The target is an acyltransferase from an uncultured Phocaeicola species, and the sequence used here may be a single domain of it.

Target sequence: MKKKLGHCGIDCNILPPWSIGVPQNIYLEDYTLVQPHSNFVIAGGRVFIKKWTSLSFNCTIVTGNHKPTVGLNQRIIERLHINDIEKDVVIGEDCWVGANVTILSGTMLGRGSVVGACSLLNKSSPPMLF

The binder is a 66-residue minibinder with this starting sequence: GVRVIVNKGGALDVYDYDQYPNPNEPAATIDDPLLDIRAMSDEEIKDYVRDMLDYPDDTPIEVERQ

Folding the sequences together gives this model.
Amino acid sequence: MKKKLGHCGIDCNILPPWSIGVPQNIYLEDYTLVQPHSNFVIAGGRVFIKKWTSLSFNCTIVTGNHKPTVGLNQRIIERLHINDIEKDVVIGEDCWVGANVTILSGTMLGRGSVVGACSLLNKSSPPMLF
Amino acid sequence: GVRVIVNKGGALDVYDYDQYPNPNEPAATIDDPLLDIRAMSDEEIKDYVRDMLDYPDDTPIEVERQ
Repeated sequence: MKKKLGHCGIDCNILPPWSIGVPQNIYLEDYTLVQPHSNFVIAGGRVFIKKWTSLSFNCTIVTGNHKPTVGLNQRIIERLHINDIEKDVVIGEDCWVGANVTILSGTMLGRGSVVGACSLLNKSSPPMLF
Repeated sequence: GVRVIVNKGGALDVYDYDQYPNPNEPAATIDDPLLDIRAMSDEEIKDYVRDMLDYPDDTPIEVERQ
């Protein structure tokens, strides 16, 4: 894993079982932990998980989305994927992400964020003050 | 043992019957569109999987292509 990720710091782990697309687009800083059953649905966007952050079981991170095509006589998804949206996901330092959380492309979690289980994240939050 | 299945779509499903003995769920799935799995030899696939799952370099692996 360390040789194939974009970055893997000291004591960073993604625990099996997992599903990973484009491993070189995953950047784990020191002391990060991803609990089992994670799904990294990655295309051109990158995932940054800053130090001391923990993701609980069954989390999904998405950096590639299809933009639906709308209008008369158009399919929802174009065969050539010309409407794809690929944005980075940044999870700040010392975050705790609860079980079954889905994090969509372009989400930026501020340092010290706590995310409740079964949440869908599609917007950014500011850092928490300690 | 460890068994790697190369799916028709070019993804790798890794079954680790020693550490993660679930016959219905792989220990890892790798779906990298930048990696031309169909052009890789069995030995190249084994080395890639050993690196991704932090297996020792001499870990026995069987590769099956679909």

The site centres on a target strand made of Trp18, Ser19 and Ile20. Around it lie loop residues: Pro16 and Pro17 on one side, Gly21 to Pro23 on the other, the N-terminal stretch from Met1 to Leu5, and His37, Ala43 and Gly44. In the starting design, the binder's third strand (residues 27 to 30) pairs with the target strand, while its first helix lies against the target's N-terminus and Trp18.

All structures and binding changes described here are computed by a model, not measured. Each mutant is made from, and compared with, the reference, meaning the best design up to that point.

## Mutant 1: Y20R/D54G

The predicted outcome of Y20R/D54G for engagement of the target is a large loss. In the reference, binder loop residue Tyr20 rests on target Pro16, and binder Asp54 hydrogen-bonds to the backbone of target Met1. The mutant has no reliable pose. Arginine gives up an aromatic face well suited to proline, and glycine has no side chain to offer a hydrogen bond, so either substitution could be responsible.

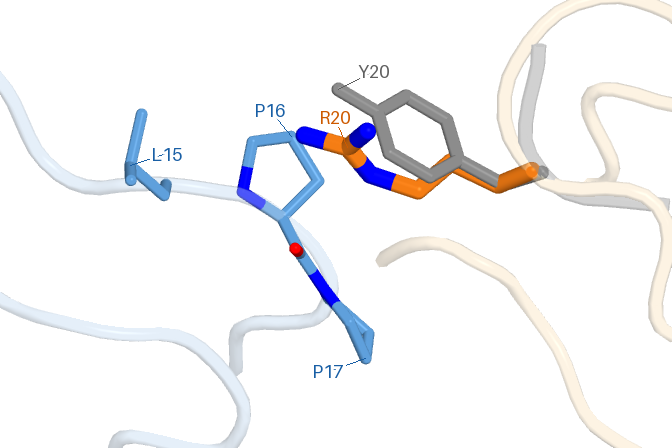
Y20R overlaid on the reference pose near target Leu15, Pro16 and Pro17, with the old side chain gray, the new one orange and target residues blue. Dashes in these pictures mark polar contacts in a single prediction; some don't hold up in repeat predictions, and the text doesn't count them.

## Mutant 2: A27W/A39K/L53M

As for A27W/A39K/L53M, the binder is predicted to end up binding better. Binder Ala27 offers only a backbone hydrogen bond to target Trp18; tryptophan keeps it and adds packing against target Pro16 and Pro17. Binder Met53 lies on Trp18 as leucine did, and loop position 39 has no lasting contact either way. Elsewhere, binder Tyr20 moves from Pro16 to Pro17, and binder Met52 reaches target Ile20.

Covering the prolines is a plausible source of the gain, though no substitution is tested alone. This mutant becomes the reference.

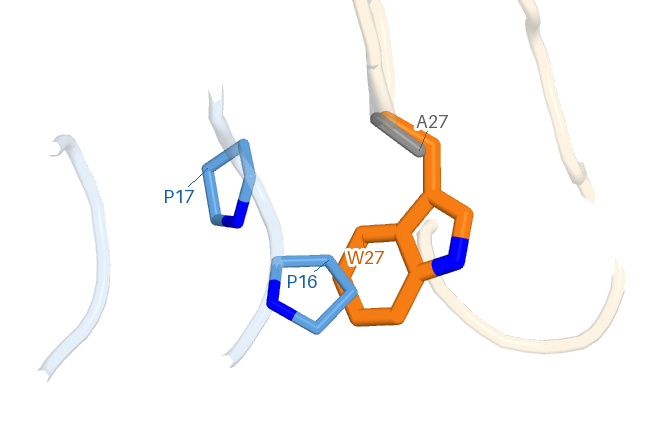
A27W beside target Pro16 and Pro17.

## Mutant 3: A28M/I30Q/D32G

With A28M/I30Q/D32G applied, predicted binding is sharply reduced. The binder's Ala28 and Ile30 both touch target Trp18 in the reference, and its Asp32 lies against target Val22 and Pro23. The model cannot place the mutant with confidence. Methionine may crowd the indole ring, glutamine makes a nonpolar contact polar, and glycine removes a packing side chain, but their effects cannot be separated.

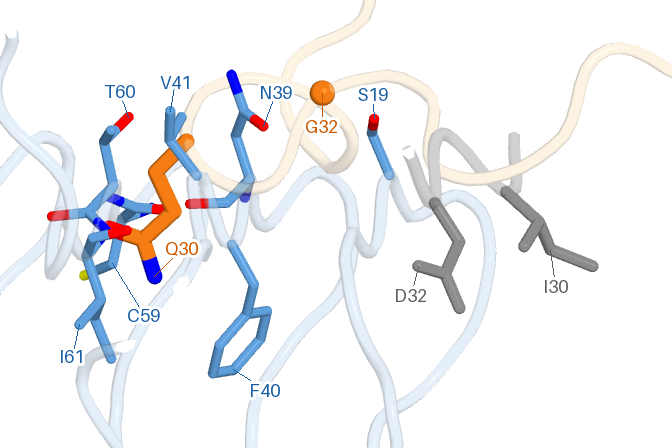
D32G and I30Q overlaid on the reference pose, with target Ser19, Asn39 to Val41 and Cys59 to Ile61.

## Mutant 4: W27T/P33Y

With W27T/P33Y in place, the binder outperforms the reference in the model. Binder Thr27 gives up target Pro17 but keeps Pro16 and the backbone bond to Trp18. In the loop after the strand, binder Tyr33 retains proline's contact with target Val22 and extends to Ala43. Binder Leu34 now also meets Val22, and binder Asp54 bonds to the backbone of target Lys2, while binder Glu25 loses its hydrogen bond to target His37.

A large ring is evidently not required at position 27. Threonine suits a strand and tyrosine covers more nonpolar surface, so both may contribute. This mutant is the new reference.

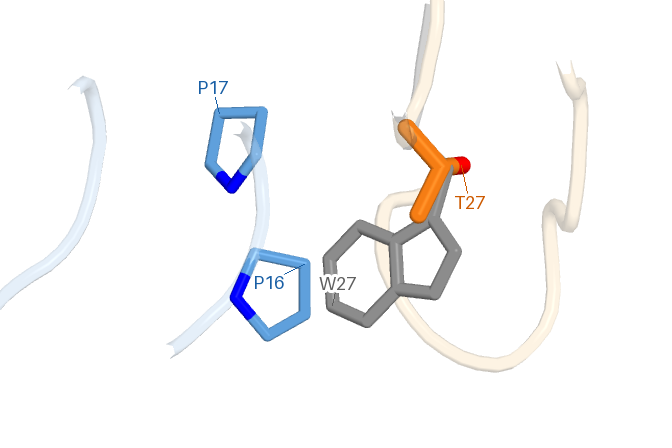
W27T beside target Pro16 and Pro17.

## Mutant 5: E25Q/D32N

The E25Q/D32N mutant is predicted to bind about as strongly as the reference. Binder Glu25 only grazes target His37, whereas glutamine hydrogen-bonds to it and touches Pro17. Binder Asn32 keeps the contacts with target Val22 and Pro23 and adds Gly21. These added contacts bring no clear benefit, and neither loop position seems to need its negative charge. The reference is unchanged.

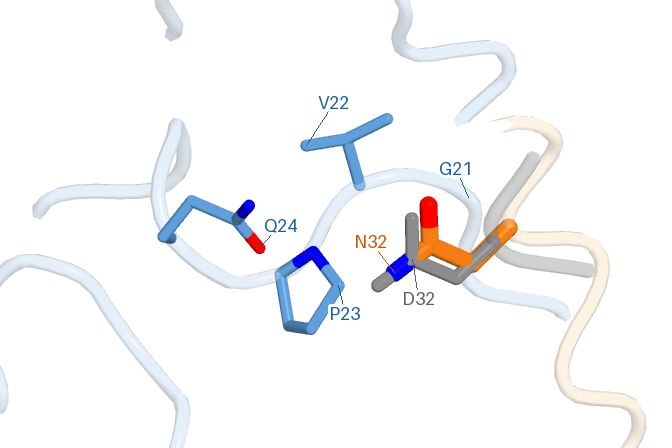
D32N with target Gly21, Val22, Pro23 and Gln24.

## Mutant 6: E25Q/A28G/D32N

The outcome of E25Q/A28G/D32N is a large loss of predicted binding. Binder Gly28 hardly reaches target Trp18, and the pose shifts. The binder's Thr27, Ile30 and Leu34 come away from target Pro16, Trp18 and Val22, respectively. Binder Gln25 touches Pro17 and His37, Asn32 trades Pro23 for Gly21, and Tyr33 finds target Val41, Ile42 and Glu86.

Only A28G distinguishes this mutant from mutant 5, so it accounts for the drop in this background. The alanine methyl probably seats the strand against Trp18, and glycine's flexibility may also weaken the strand itself.

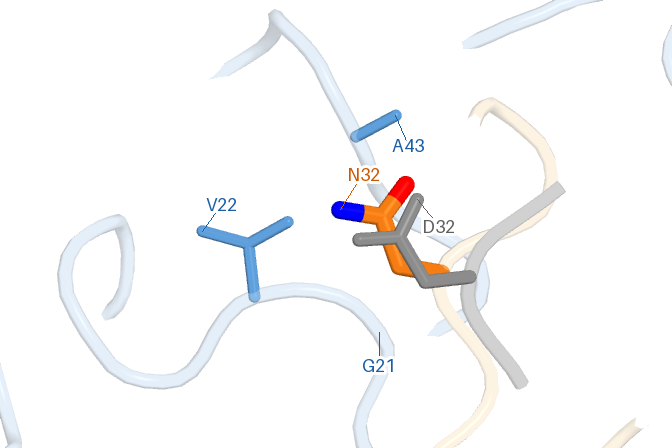
D32N near target Gly21, Val22 and Ala43, with the old binder overlaid on the new pose.

## Mutant 7: E25Q/A28G

As for E25Q/A28G, the binder ends up binding far worse in the model. No dependable pose emerges, so new contacts cannot be assigned. Binder Glu25 is marginal at target His37, and glutamine is tolerated there in mutant 5. That points again to removing the binder's Ala28 methyl from target Trp18, this time with Asp32 left intact.

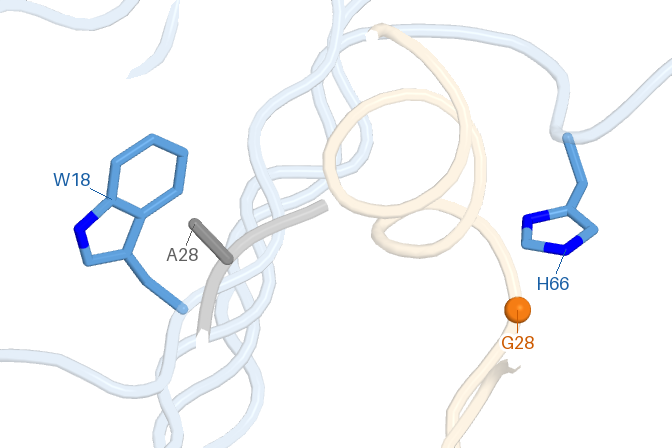
A28G overlaid on the reference pose, with target Trp18 and His66.

## Mutant 8: I30E/D32N

With I30E/D32N applied, binding is expected to be greatly reduced. In the reference, binder Ile30 sits against target Trp18 and binder Asp32 against Val22 and Pro23; the mutant's placement is uncertain. Since D32N is tolerated in mutant 5, I30E is the likelier cause. A carboxylate is costly to bury beside an indole, and mutant 3, with polar glutamine here, fits the same reading.

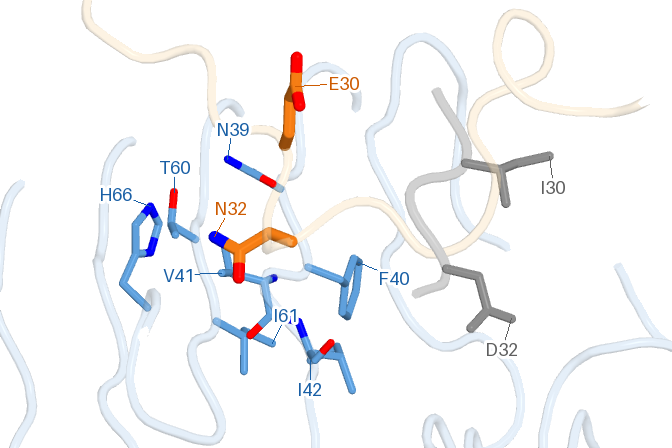
D32N and I30E overlaid on the reference pose, with target Asn39 to Ile42, Thr60, Ile61 and His66.

## Mutant 9: E25I/T29S

With E25I/T29S in place, the binder roughly matches the reference in predicted binding. Binder position 25 swaps a glancing contact with target His37 for an equally faint one with Pro17. Binder Ser29, like threonine, makes backbone hydrogen bonds to target Trp18 and Ile20 and touches Ser19. Binder Met52 picks up packing on target Met1. Position 25 appears peripheral, and the threonine methyl at 29 dispensable. The reference stays.

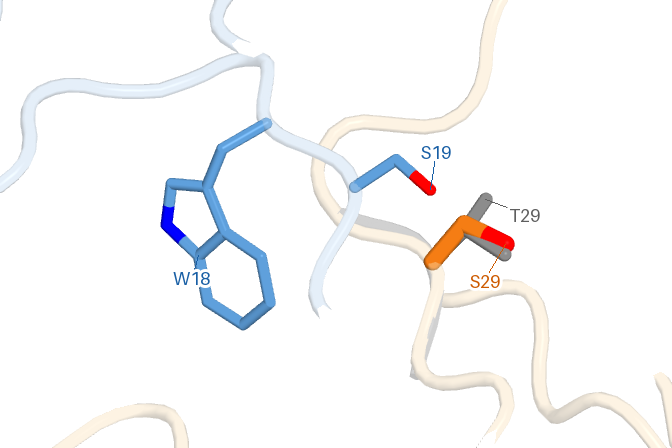
T29S beside target Trp18 and Ser19.

## Mutant 10: Q19M/D51I

The Q19M/D51I mutant appears, by computation, to bind far less strongly than the reference. Binder loop residue Gln19 only brushes target Pro16. On the helix, binder Asp51 packs against target Lys3 and Lys4, forms salt bridges with them, and makes a backbone bond to Met1. The mutant yields no trustworthy pose. Isoleucine cannot pair with the lysines, making D51I the stronger suspect, although Q19M is not ruled out.

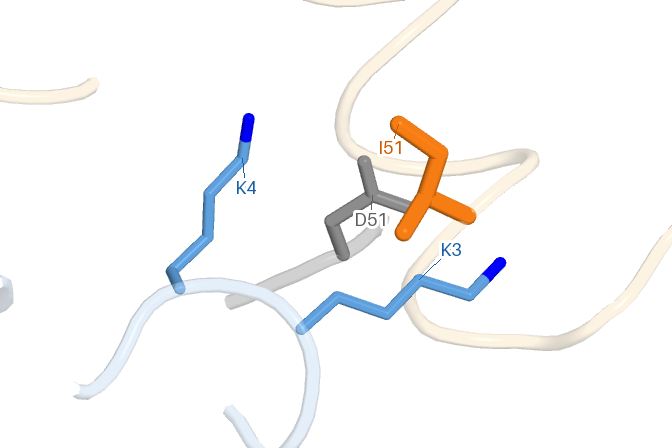
D51I overlaid on the reference pose, with target Lys3 and Lys4.

## Mutant 11: T29R/K39G

The computed outcome of T29R/K39G is an improvement in target engagement. Binder Arg29 has the same partners as threonine: backbone bonds to target Trp18 and Ile20, and packing on Ser19. Binder position 39 makes no persistent contact as either lysine or glycine. The contacts therefore do not explain the gain, and it cannot be assigned to one substitution. This mutant becomes the reference.

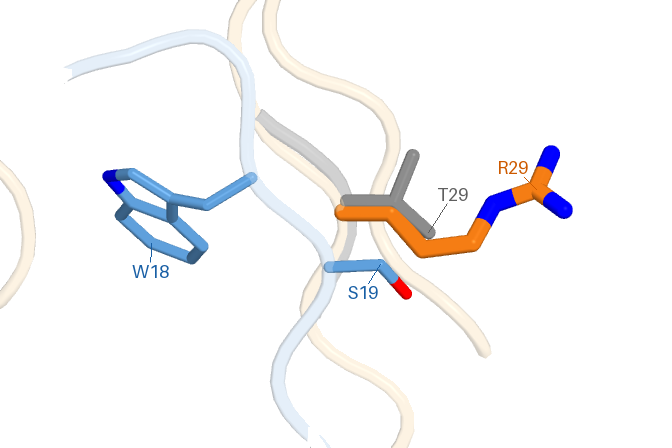
T29R beside target Trp18 and Ser19.

## Mutant 12: T27Q/R29W

As for T27Q/R29W, the binder is expected to bind much worse. Binder Thr27 and Arg29 both belong to the paired strand, with side chains on target Pro16 and Ser19, respectively, and the model finds no convincing pose once they are replaced. Position 27 has already accepted tryptophan, so size alone is an unlikely problem there. A rigid indole may fit poorly over Ser19, but glutamine could also contribute.

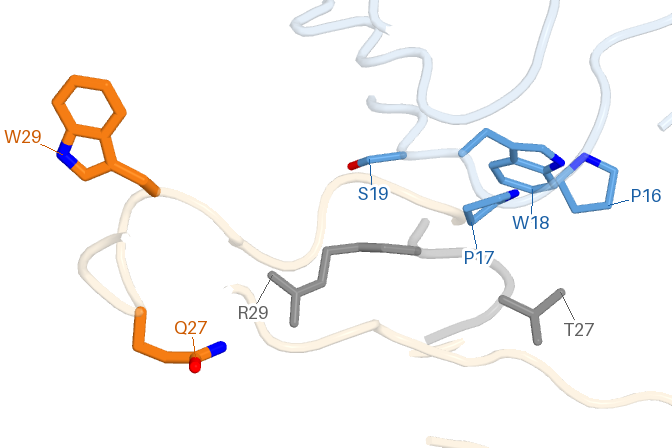
R29W and T27Q overlaid on the reference pose, with target Pro16 to Ser19.

## Mutant 13: Y20D/A28M

With Y20D/A28M applied, modelled binding is severely reduced. The reference has binder Tyr20 on target Pro17 and binder Ala28 on Trp18, while the mutant cannot be positioned reliably. Aspartate replaces ring packing with a charge, and methionine may be too long for the space alanine fills. Both positions are also altered in earlier unfavorable mutants (1 and 3), but neither Y20D nor A28M is isolated.

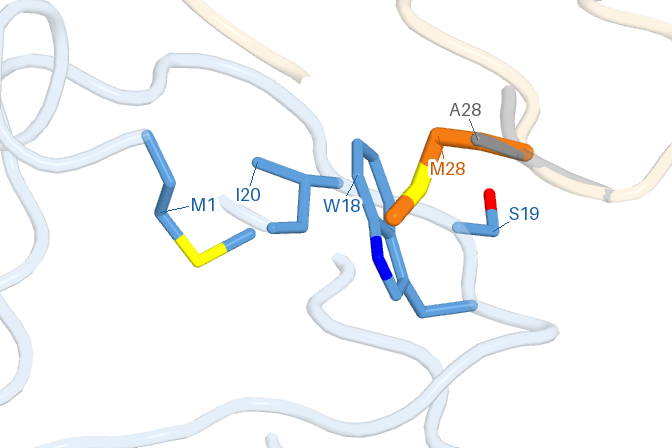
A28M overlaid on the reference pose, with target Met1, Trp18, Ser19 and Ile20.

## Mutant 14: D51Y/M52Y

With D51Y/M52Y in place, the binder is predicted to fall far short of the reference. Binder Met52 nestles among target Met1, Lys4, Trp18, Ile20 and Pro23 and bonds to Met1 through its backbone, next to the salt bridges of Asp51. The mutant's pose is too uncertain to interpret. Tyrosine at 51 forfeits the charge pairing, and at 52 it may be too rigid for a pocket that flexible methionine fills.

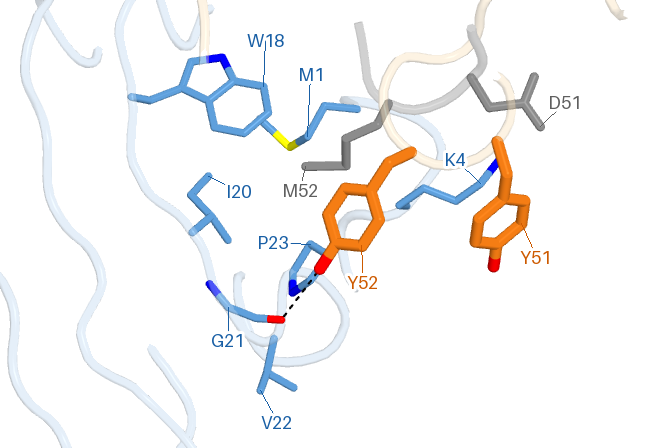
M52Y and D51Y with target Met1, Lys4, Trp18 and Ile20 to Pro23.

## Mutant 15: Q19F/M52R

The Q19F/M52R mutant is computed to bind much less strongly than the reference. In the current reference, binder Gln19 rests on target Pro16 and Met52 occupies the pocket beside Trp18. No well-supported pose is found for the mutant. Arginine would bring a positive charge into largely nonpolar surroundings near target Lys4, a plausible cause, though phenylalanine's effect remains unknown.

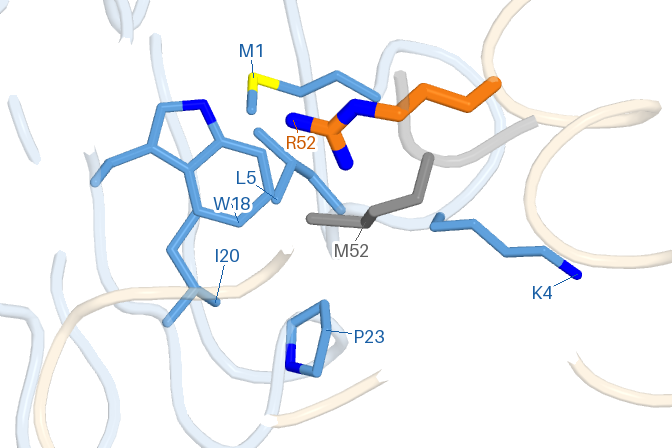
M52R overlaid on the reference pose, with target Met1, Lys4, Leu5, Trp18, Ile20 and Pro23.

## Mutant 16: R29L/M53N

The predicted outcome of R29L/M53N for target engagement is a large loss. Binder Arg29 lies over target Ser19, and binder Met53 against Trp18; the mutant has no credible placement. Asparagine is shorter and more polar than the leucine and methionine that pack on Trp18 from position 53. Leucine at 29 also departs from the polar residues accepted there, so either could matter.

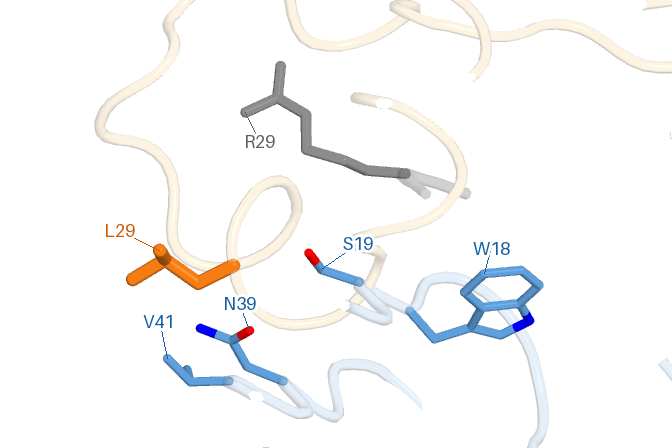
R29L overlaid on the reference pose, with target Trp18, Ser19, Asn39 and Val41.

## Final design

The best design overall is mutant 11, which differs from the start by A27T/T29R/P33Y/A39G/L53M. It is predicted to bind far better than the starting design, and its interface is modelled with confidence.

Final sequence: GVRVIVNKGGALDVYDYDQYPNPNEPTARIDDYLLDIRGMSDEEIKDYVRDMMDYPDDTPIEVERQ

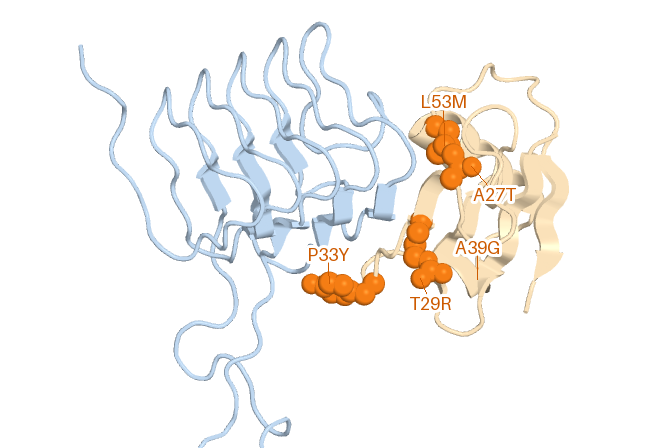
The whole final complex, with the target pale blue, the binder pale orange and side chains that differ from the start as orange spheres.

## What the target wants

The predictions favor a binder that pairs with the target strand through the backbone of positions 27, 29 and 31 and surrounds target Trp18 with nonpolar side chains: Ala28, Ile30, Met52 and methionine or leucine at 53. The clearest evidence is for alanine over glycine at 28. Mutants with methionine at 28, polar residues at 30 or 53, or tyrosine or arginine at 52 all fare poorly, though always alongside other substitutions.

Around this core, the favored designs keep binder Asp51 facing target Lys3 and Lys4, and binder Asp54 on the N-terminal backbone. They cover target Pro16 and Pro17 with Gln19, Tyr20 and Thr27, and target Val22 with Asp32, Tyr33 and Leu34. Position 29 accepts polar threonine, serine or arginine, while mutants carrying leucine or tryptophan there are disfavored.

Binder position 25 tolerates varied side chains, and 32 accepts asparagine, without a predicted gain. The changes to avoid, by these predictions, are those that strip, crowd or add polarity to the packing around Trp18, remove the acid facing the lysines, or replace Tyr20 with a charged residue.